Our target was a cyanobacterial R3H domain-containing protein, or possibly one domain of it: MTDDPIAAGRVWLENVLALGGFKTTVAAIPSPLAEVATGYWLEIQDHSLSREQVNALLANNAQALDALQYLLNATSNLGQPREAQTAFTLELAGYRKARYAQLQEIAQQVARQVLETGQTVEIQSLTAAERRVVHTLVKTLSDRLETFSHGEEPDRRLVVQLKQQEPRALPLA

Our starting point was a minibinder of 63 residues: SEDDDDAIKELEEIIDNSDDEFAEIIKKLKPQLKFLVKKKNKKSLKAVLKIMKIFLEQFRKKK

Co-folded model of the target and the binder:
């Protein structure tokens, strides 16, 4: 069925990997991060890959894995209206899951700090996509918090602070 | 546009300097990427180059 973009994505990825000597299968699951992103994860099964092959795909901050992800999304969404487009995330050996867990810890620690101290906290060294994830996680943790991005790349940062409230007029004694 | 020209030249060098065996892999991969390469989108060309370098390294290890 060429009308199933999930199956087409799996087949594309399996075929391209096989051409490069990475012989394995791909499993498709709904994104486990449904609260922050929609779409599907394509999990590259690593039991059929050598450690060297996994390392080749994950080296340099998963540069090759990211390149495959970009090409798959660009190819599969070509000519599709925005509402029909599918967002694929390529997972290998828990790489994406581990990064998401780090972002969850960051969001929890920053939210607690802001709620407890009232002081604004800035988070540096996140990609634009990661800032969107942390933004959503912070909003899920508390409706008393707000976030926005500030600055220019590569120094662009996510600002987390208390929402502003109307100041109360205080009577003078 | 100058960065696009550099990426195209690098891709052409990889193809021109490849062994006949690796050229067969390229022939099979090219249809999967044909539209993206023809558009000469800078991001797509850089992604193709990253993937081709990894595939070439895997091919050389089998020799």
């Amino acid at each position: 069925m060429t009308d199933d973009p999930i199956a087409a994505g799996r087949v594309w990825l399996e075929n391209v990997l096989a051409l490069g000597g990475f012989k394995t299968t791909v499993a498709a699951i709904p994104s486990p991060l449904a609260e922050v992103a929609t779409g599907y994860w394509l999990e590259i099964q690593d039991h059929s890959l050598s450690r060297e092959q996994v390392n080749a795909l994950l080296a340099n901050n998963a540069q090759a894995l990211d390149a495959l992800q970009y090409l798959l999304n660009a190819t599969s969404n070509l000519g599709q209206p925005r509402e029909a487009q599918t967002a694929f995330t390529l997972e290998l050996a828990g790489y994406r899951k581990a990064r998401y867990a780090q972002l969850q810890e960051i969001a929890q620690q920053v939210a607690r700090q802001v709620l407890e101290t009232g002081q604004t906290v800035e988070i540096q060294s996140l990609t634009a996509a990661e800032r969107r994830v942390v933004h959503t996680l912070v909003k899920t943790l508390s409706d008393r918090l707000e976030t926005f991005s500030h600055g220019e790349e590569p120094d662009r940062r996510l600002v987390v602070q208390l929402k502003q409230q109307e100041p109360r007029a205080l009577p003078l004694a | 546009s100058e960065d696009d020209d550099d990426a195209i030249k690098e891709l052409e060098e990889i193809i021109d300097n490849s062994d006949d065996e690796f050229a067969e892999i390229i022939k099979k991969l090219k249809p999967q990427l044909k539209f993206l390469v023809k558009k000469k989108n800078k991001k797509s060309l850089k992604a193709v180059l990253k993937i081709m370098k990894i595939f070439l390294e895997q091919f050389r290890k089998k020799k």

Let's begin with the site, which was largely hydrophobic. On one side, the target offered Val16, Leu19 and Gly20 on a helix, followed by a loop carrying Phe22. On the other lay a helix bearing Gln63, Ala67, Leu68, Tyr70 and Leu71. The binder rested its second and third helices across this surface.

Every structure and outcome here reflects a computed view of the interface, and none was measured in a laboratory. Each trial was built on, and compared with, the best design so far, which I'll call the baseline.

## Trial 1: A47F/Q58E

We began on the binder's third helix with A47F/Q58E. Ala47 sat against target Ala67 and Leu71, and Gln58 against target Phe22. The pair was predicted to be deleterious and was dropped. The binder could no longer be placed reliably. Perhaps phenylalanine was too bulky for that spot, but its effect could not be separated from that of the new charge.

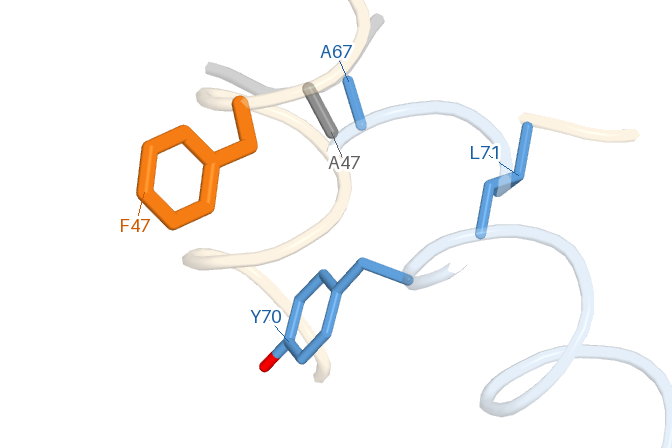
A47F near target Ala67, Tyr70 and Leu71, with the old side chain in gray, the new one in orange and target residues in blue. Dashes in these pictures mark polar contacts in a single prediction; the text goes by what most predictions agree on, which may be fewer bonds.

## Trial 2: K27R/Q58E

K27R/Q58E repeated the change beside target Phe22, adding one at binder Lys27, which had no lasting target contact. Predicted affinity was lower, so the starting design stayed. Again, no dependable binding arrangement emerged. The shared glutamate was a suspect, though neither trial had isolated it.

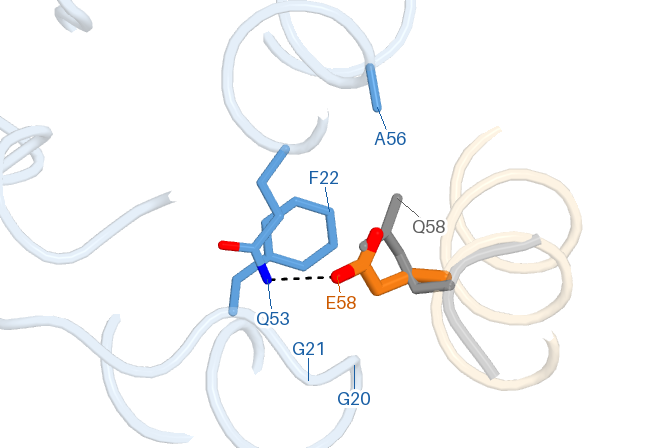
Q58E beside target Gly21, Phe22 and Gln53.

## Trial 3: K50D/K62Q

Next came K50D/K62Q. Binder Lys50 lay along target Gln63 and Ala67, while Lys62 only grazed target Gly21. This was a better predicted binder, and it became the baseline. Asp50 hydrogen-bonded to target Gln63, Gln62 remained peripheral, and binder Gln58 reached target Gln53. The new hydrogen bond may have helped, but so may the removal of positive charge at either position.

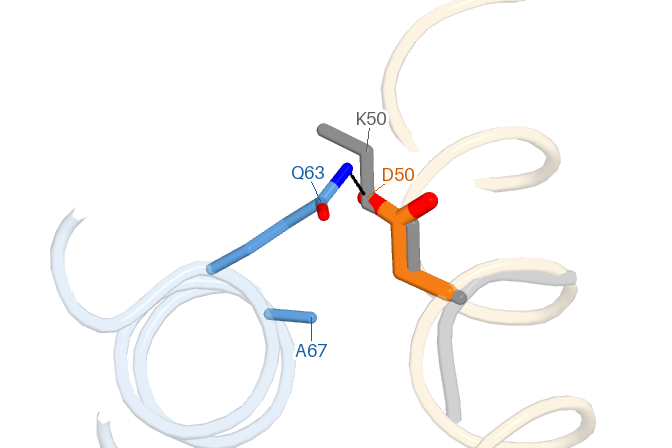
K50D with target Gln63 and Ala67.

## Trial 4: I51L

I51L moved a side-chain branch in the middle of the interface, where binder Ile51 touched target Ala67, Leu68 and Leu71. The result was a poorer predicted binder, and isoleucine stayed. Leucine traded target Leu71 for Ala64, and the binder shifted. It gained contacts, including one with target Trp12, but its Leu29, Lys43 and Ala47 let go of target Leu19, Tyr70 and Leu71, respectively. Apparently the exchange did not pay in this sequence.

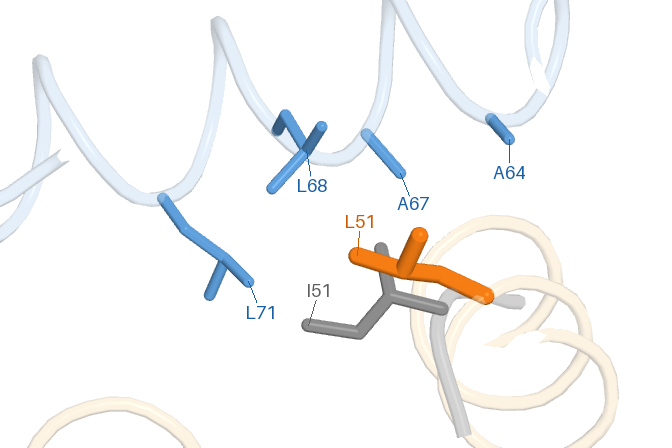
I51L among target Ala64, Ala67, Leu68 and Leu71.

## Trial 5: F22S/S44N

F22S/S44N replaced the binder's own Phe22, which had no consistent target contact, and its Ser44, which hydrogen-bonded to target Tyr70. Predicted affinity was higher, and both changes were kept. Asn44 preserved the bond and also leaned on that tyrosine, as did binder Ala47, although binder Ile25 left target Leu19. Closer packing around the tyrosine could explain the gain, but F22S may have contributed too.

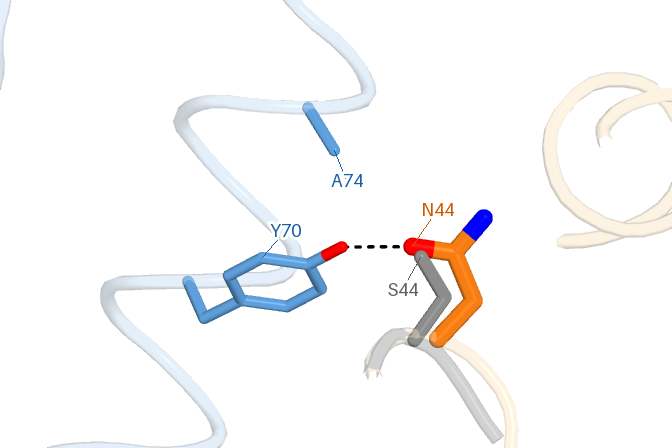
S44N near target Tyr70 and Ala74.

## Trial 6: I51L

Now I51L returned, on a baseline whose Ile51 touched target Ala67 and Leu68. This time it was predicted to be beneficial and was carried forward. Leucine added target Ala64, and the binder shifted, bringing its Ile25 onto target Val16 and Leu19 and its Lys28 onto Val16. Its hold on target Tyr70 loosened, with the Asn44 hydrogen bond lost. Notice that one change gave opposite outcomes: F22S/S44N had presumably altered which position on the target suited the binder best.

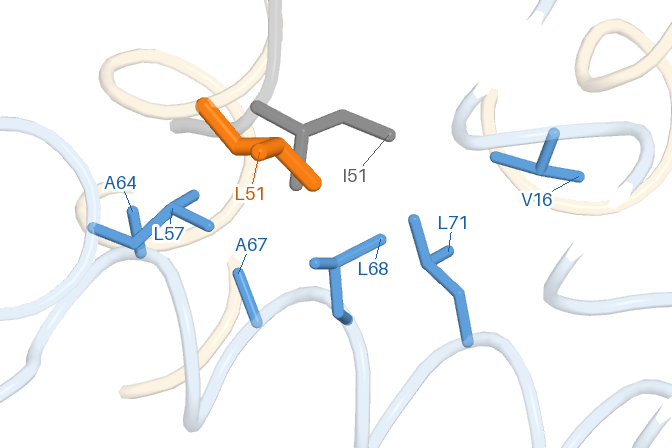
I51L with target Val16, Ala64, Ala67 and Leu68.

## Trial 7: A47S/M52F

In A47S/M52F, binder Ala47 had been touching target Gln63, and Met52 just brushing target Leu71. Predicted affinity was far lower, and neither change survived. There was no reliable complex to inspect. A hydroxyl in a snug space or an oversized ring could each have been responsible.

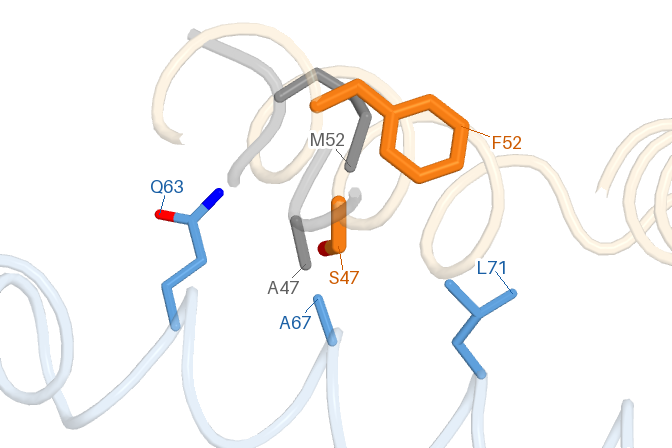
A47S/M52F near target Gln63, Ala67 and Leu71.

## Trial 8: E24D/F35Y

E24D/F35Y took us to the binder's second helix, where Glu24 skimmed target Leu19 and Phe35 skimmed target Tyr70. The pair was predicted to be neutral and was not adopted. Asp24 kept its faint contact, while Tyr35 had no persistent partner. Both probably lay too near the rim to matter much.

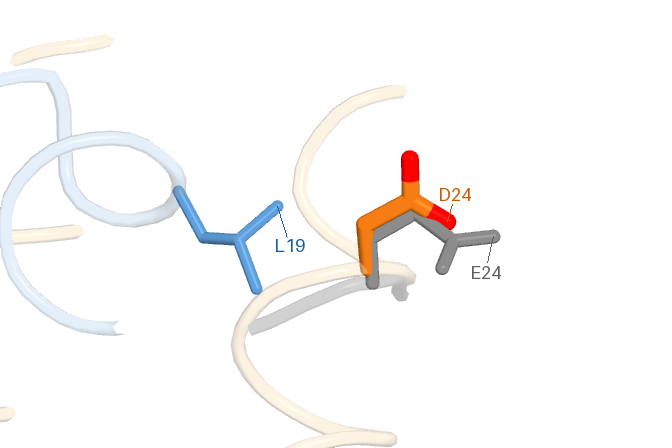
E24D beside target Leu19.

## Trial 9: E24D

E24D then came alone, shortening the acidic side chain that grazed target Leu19. Predicted affinity hardly moved, and the baseline stood. Aspartate offered the same charge and the same glancing contact, which probably left the target little to distinguish.

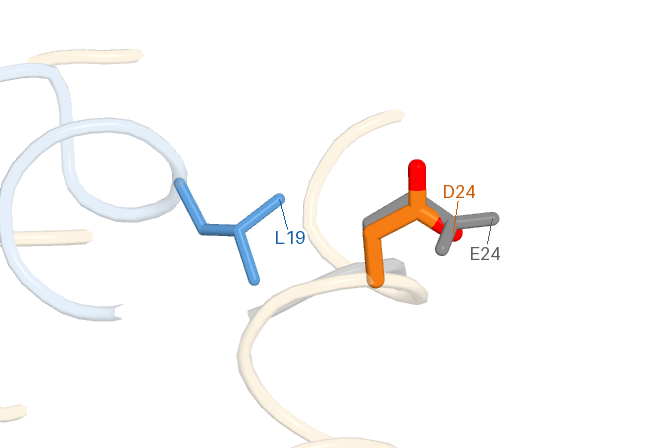
E24D and the neighboring target Leu19.

## Trial 10: F59V

F59V put a smaller hydrophobic residue in place of binder Phe59, which had no steady hold on the target. It gave a better predicted binder and a new baseline. Val59 settled against target Gly20, as did binder Ile25, and binder Gln62 closed in on target Gly21. Glycine leaves the backbone accessible, and a compact neighbor may have allowed a closer approach.

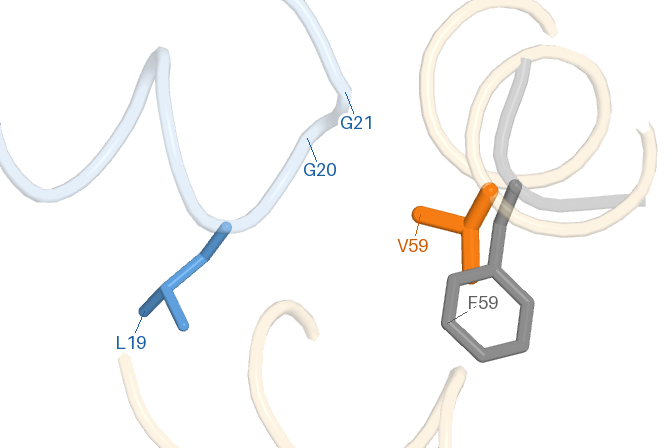
F59V at target Leu19, Gly20 and Gly21.

## Trial 11: N44Q/Q58E

Consider N44Q/Q58E. Binder Asn44 rested on target Tyr70, while Gln58 lay against target Gly21 and Phe22 and hydrogen-bonded to Gln53. The pair was predicted to be strongly deleterious and was discarded. Both new residues kept those partners, so local contacts did not explain the drop. Farther away, despite some gains, binder Ile25 and Lys28 lost target Val16, and Gln62 lost target Gly21, suggesting a looser fit on that side.

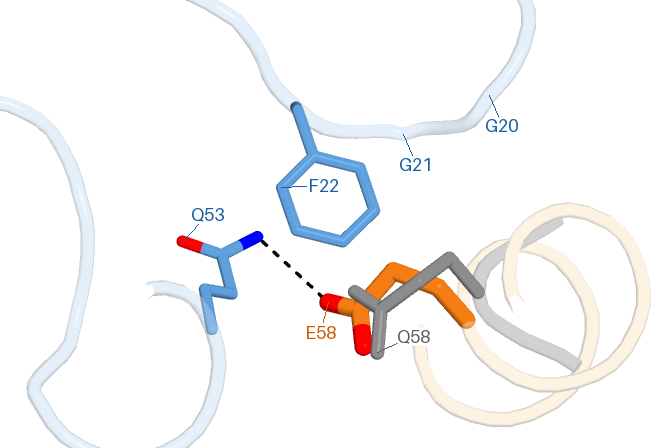
Q58E with target Gly21, Phe22 and Gln53.

## Trial 12: I25L

I25L reshaped a binder residue that touched target Val16, Leu19 and Gly20. Predicted affinity was higher, so leucine joined the baseline. Leu25 kept target Leu19 and Gly20 but gave up Val16, leaving the gain unexplained by contacts. Leucine's greater preference for helices is one possibility.

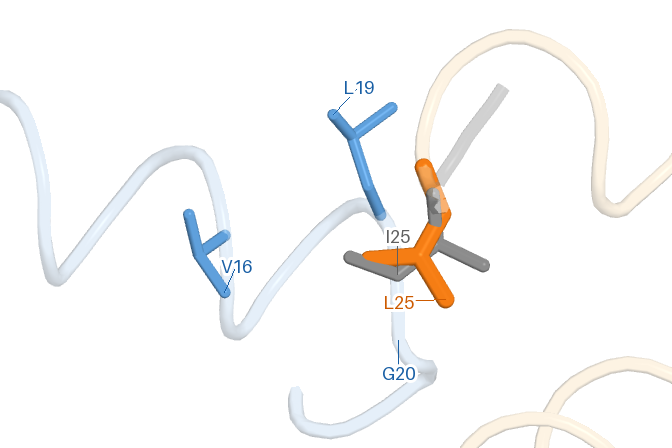
I25L near target Val16, Leu19 and Gly20.

## Trial 13: Q32E

Q32E introduced a charge where binder Gln32 met target Ala74 and Thr75. It made an equally good predicted binder and was set aside. Glu32 hydrogen-bonded to target Thr75, while the salt bridge from binder Lys61 to target Glu52 disappeared. Gains and losses may have cancelled.

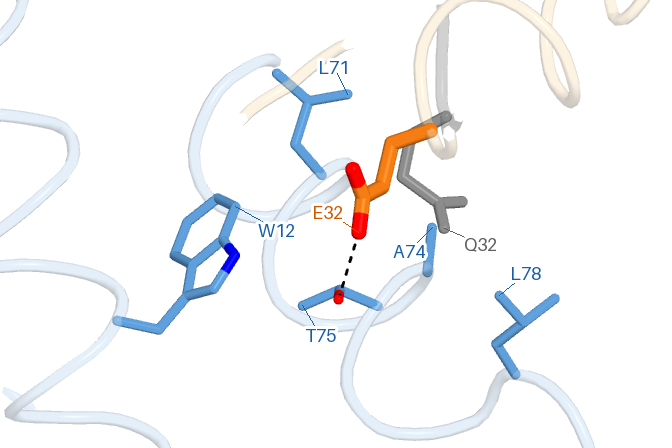
Q32E among target Trp12, Ala74 and Thr75.

## Trial 14: Q58M

Q58M removed the amide of binder Gln58, which hydrogen-bonded to target Gln53 and touched Gly21 and Phe22. The change was predicted to be neutral, and glutamine remained. Methionine lay against target Phe22 and Gln53 without the hydrogen bond, suggesting that packing could stand in for it.

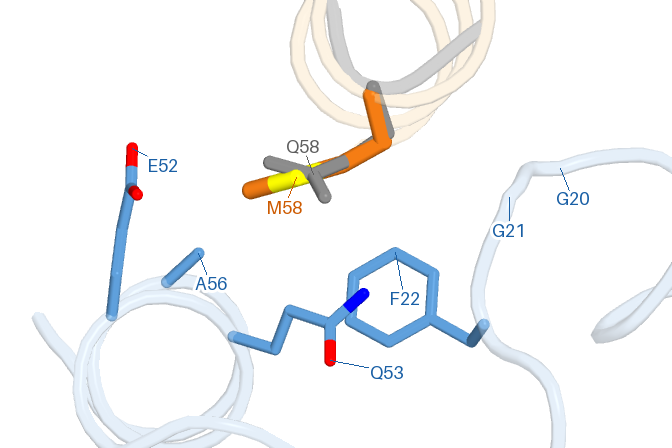
Q58M beside target Gly21, Phe22 and Gln53.

## Trial 15: L36M

With L36M, a more flexible chain replaced the binder leucine resting on target Tyr70. Predicted affinity stayed about level, and the baseline was unchanged. Met36 kept the contact, and binder Asn41 gained a hydrogen bond to the same tyrosine. Either hydrophobic side chain seemed adequate against that ring.

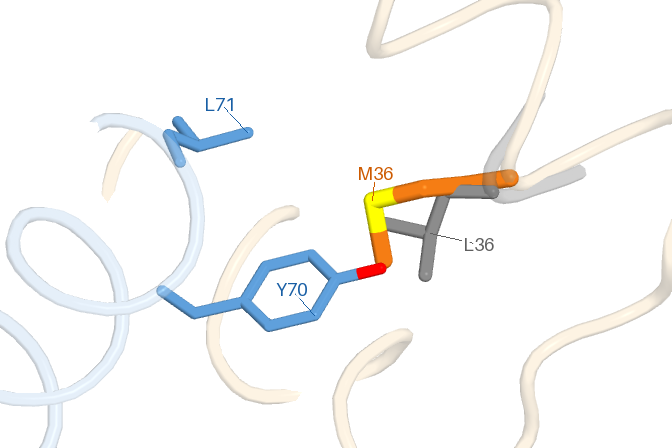
L36M with target Tyr70 and Leu71.

## Trial 16: L25S/F55M

L25S/F55M altered binder Leu25, which covered target Leu19 and Gly20, and binder Phe55, which spanned target Val16, Gly20 and Phe22. This was a far poorer predicted binder and was rejected. Ser25 lost target Gly20, Met55 lost target Phe22, and binder Lys28 and Leu29 shed contacts too. Thinning the cover over this hydrophobic patch was the likely cost, though we cannot divide it between the changes.

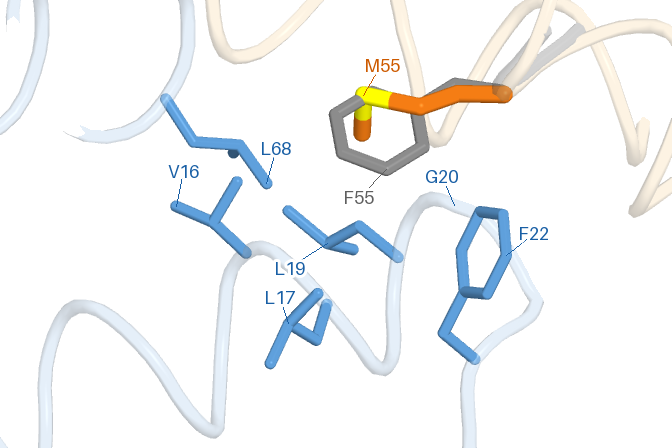
F55M among target Val16, Gly20 and Phe22.

## Trial 17: Q58E

Q58E now appeared by itself, at the glutamine touching target Gly21 and Phe22 and bonded to Gln53. It was predicted to be neutral and was not retained. Glutamate preserved all those interactions, as it too can accept a hydrogen bond. That turned suspicion in trial 11 toward N44Q or the combination, although the baseline had since acquired Leu25.

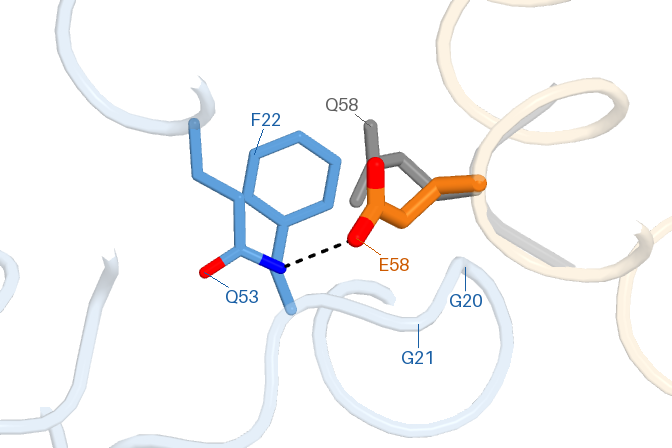
Q58E near target Gly20, Gly21, Phe22 and Gln53.

## Trial 18: V59Y

V59Y placed an aromatic ring where binder Val59 met target Gly20. Predicted affinity was lower, so valine stayed. Tyr59 hydrogen-bonded to the backbone of target Leu19, but binder Gln62 lost its bond to the backbone of target Gly21. As with the original phenylalanine, a large ring may have held the helix away from the loop.

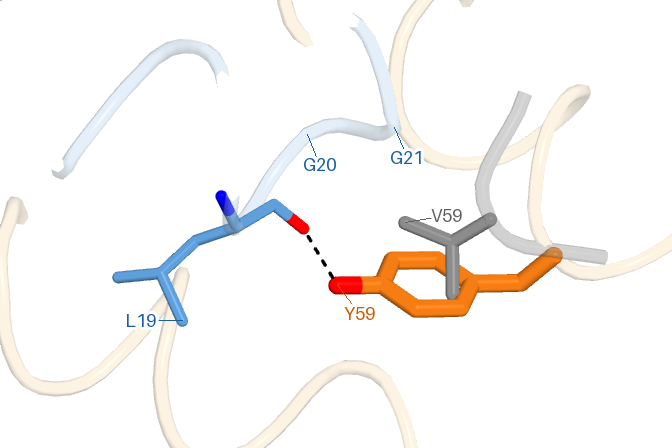
V59Y at target Leu19, Gly20 and Gly21.

## Trial 19: L36I

L36I changed the branching of binder Leu36, next to target Tyr70. The variant was a comparable predicted binder and was not taken forward. Ile36 still met the tyrosine, while binder Glu24 gained target Leu19 and binder Leu29 lost target Leu71. Exact shape seemed unimportant at position 36.

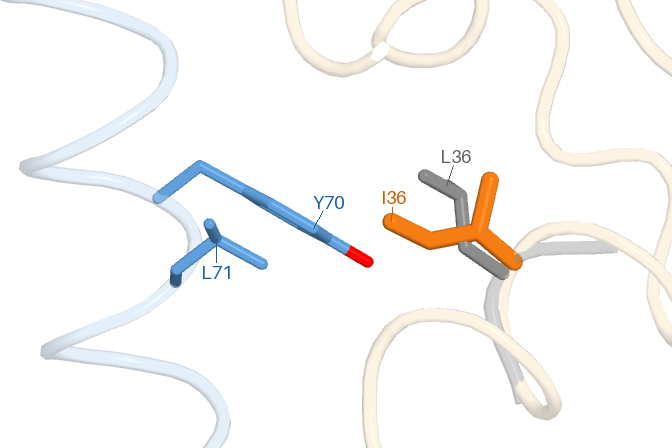
L36I beside target Tyr70 and Leu71.

## What the predictions favor

The best design came from trial 12. It carried F22S/I25L/S44N/K50D/I51L/F59V/K62Q and was a far better predicted binder than the start, with a confidently modelled interface.

Here is its sequence: SEDDDDAIKELEEIIDNSDDESAELIKKLKPQLKFLVKKKNKKNLKAVLDLMKIFLEQVRKQK

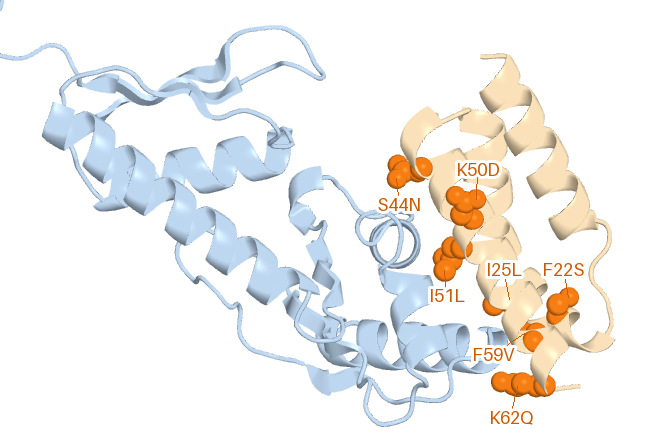
The whole final complex, with the target in pale blue, the binder in pale orange and side chains that differ from the start as orange spheres.

So what should we take away? The predictions favor a well-covered hydrophobic center. Binder Leu25, Leu29, Ile54 and Phe55 together covered the target's Val16, Leu19, Gly20 and Phe22, while binder Val48 and Leu51 met the target helix running from Ala64 to Leu71. Leucine was preferred to isoleucine at position 25, and at 51 only once F22S/S44N was present. At 59, facing target Gly20, compact valine was preferred to either aromatic residue tried.

Around that center, the favored design placed polar side chains: Asn44 against target Tyr70, Asp50 bonded to target Gln63, Lys61 paired with target Glu52, and Gln62 bonded to the backbone of target Gly21. None of these was tested alone. Other binder positions were tolerant, with glutamine or glutamate serving at 32, either of those or methionine at 58 in the best design, and leucine, isoleucine or methionine at 36.

The predictions argue against a large ring at binder position 59 and against trimming 25 and 55 together. They also suggest caution about replacing Ala47 or lengthening Asn44, though that evidence came only from paired changes. Above all, they favor a close overall fit, since a new hydrogen bond did not by itself guarantee higher predicted affinity.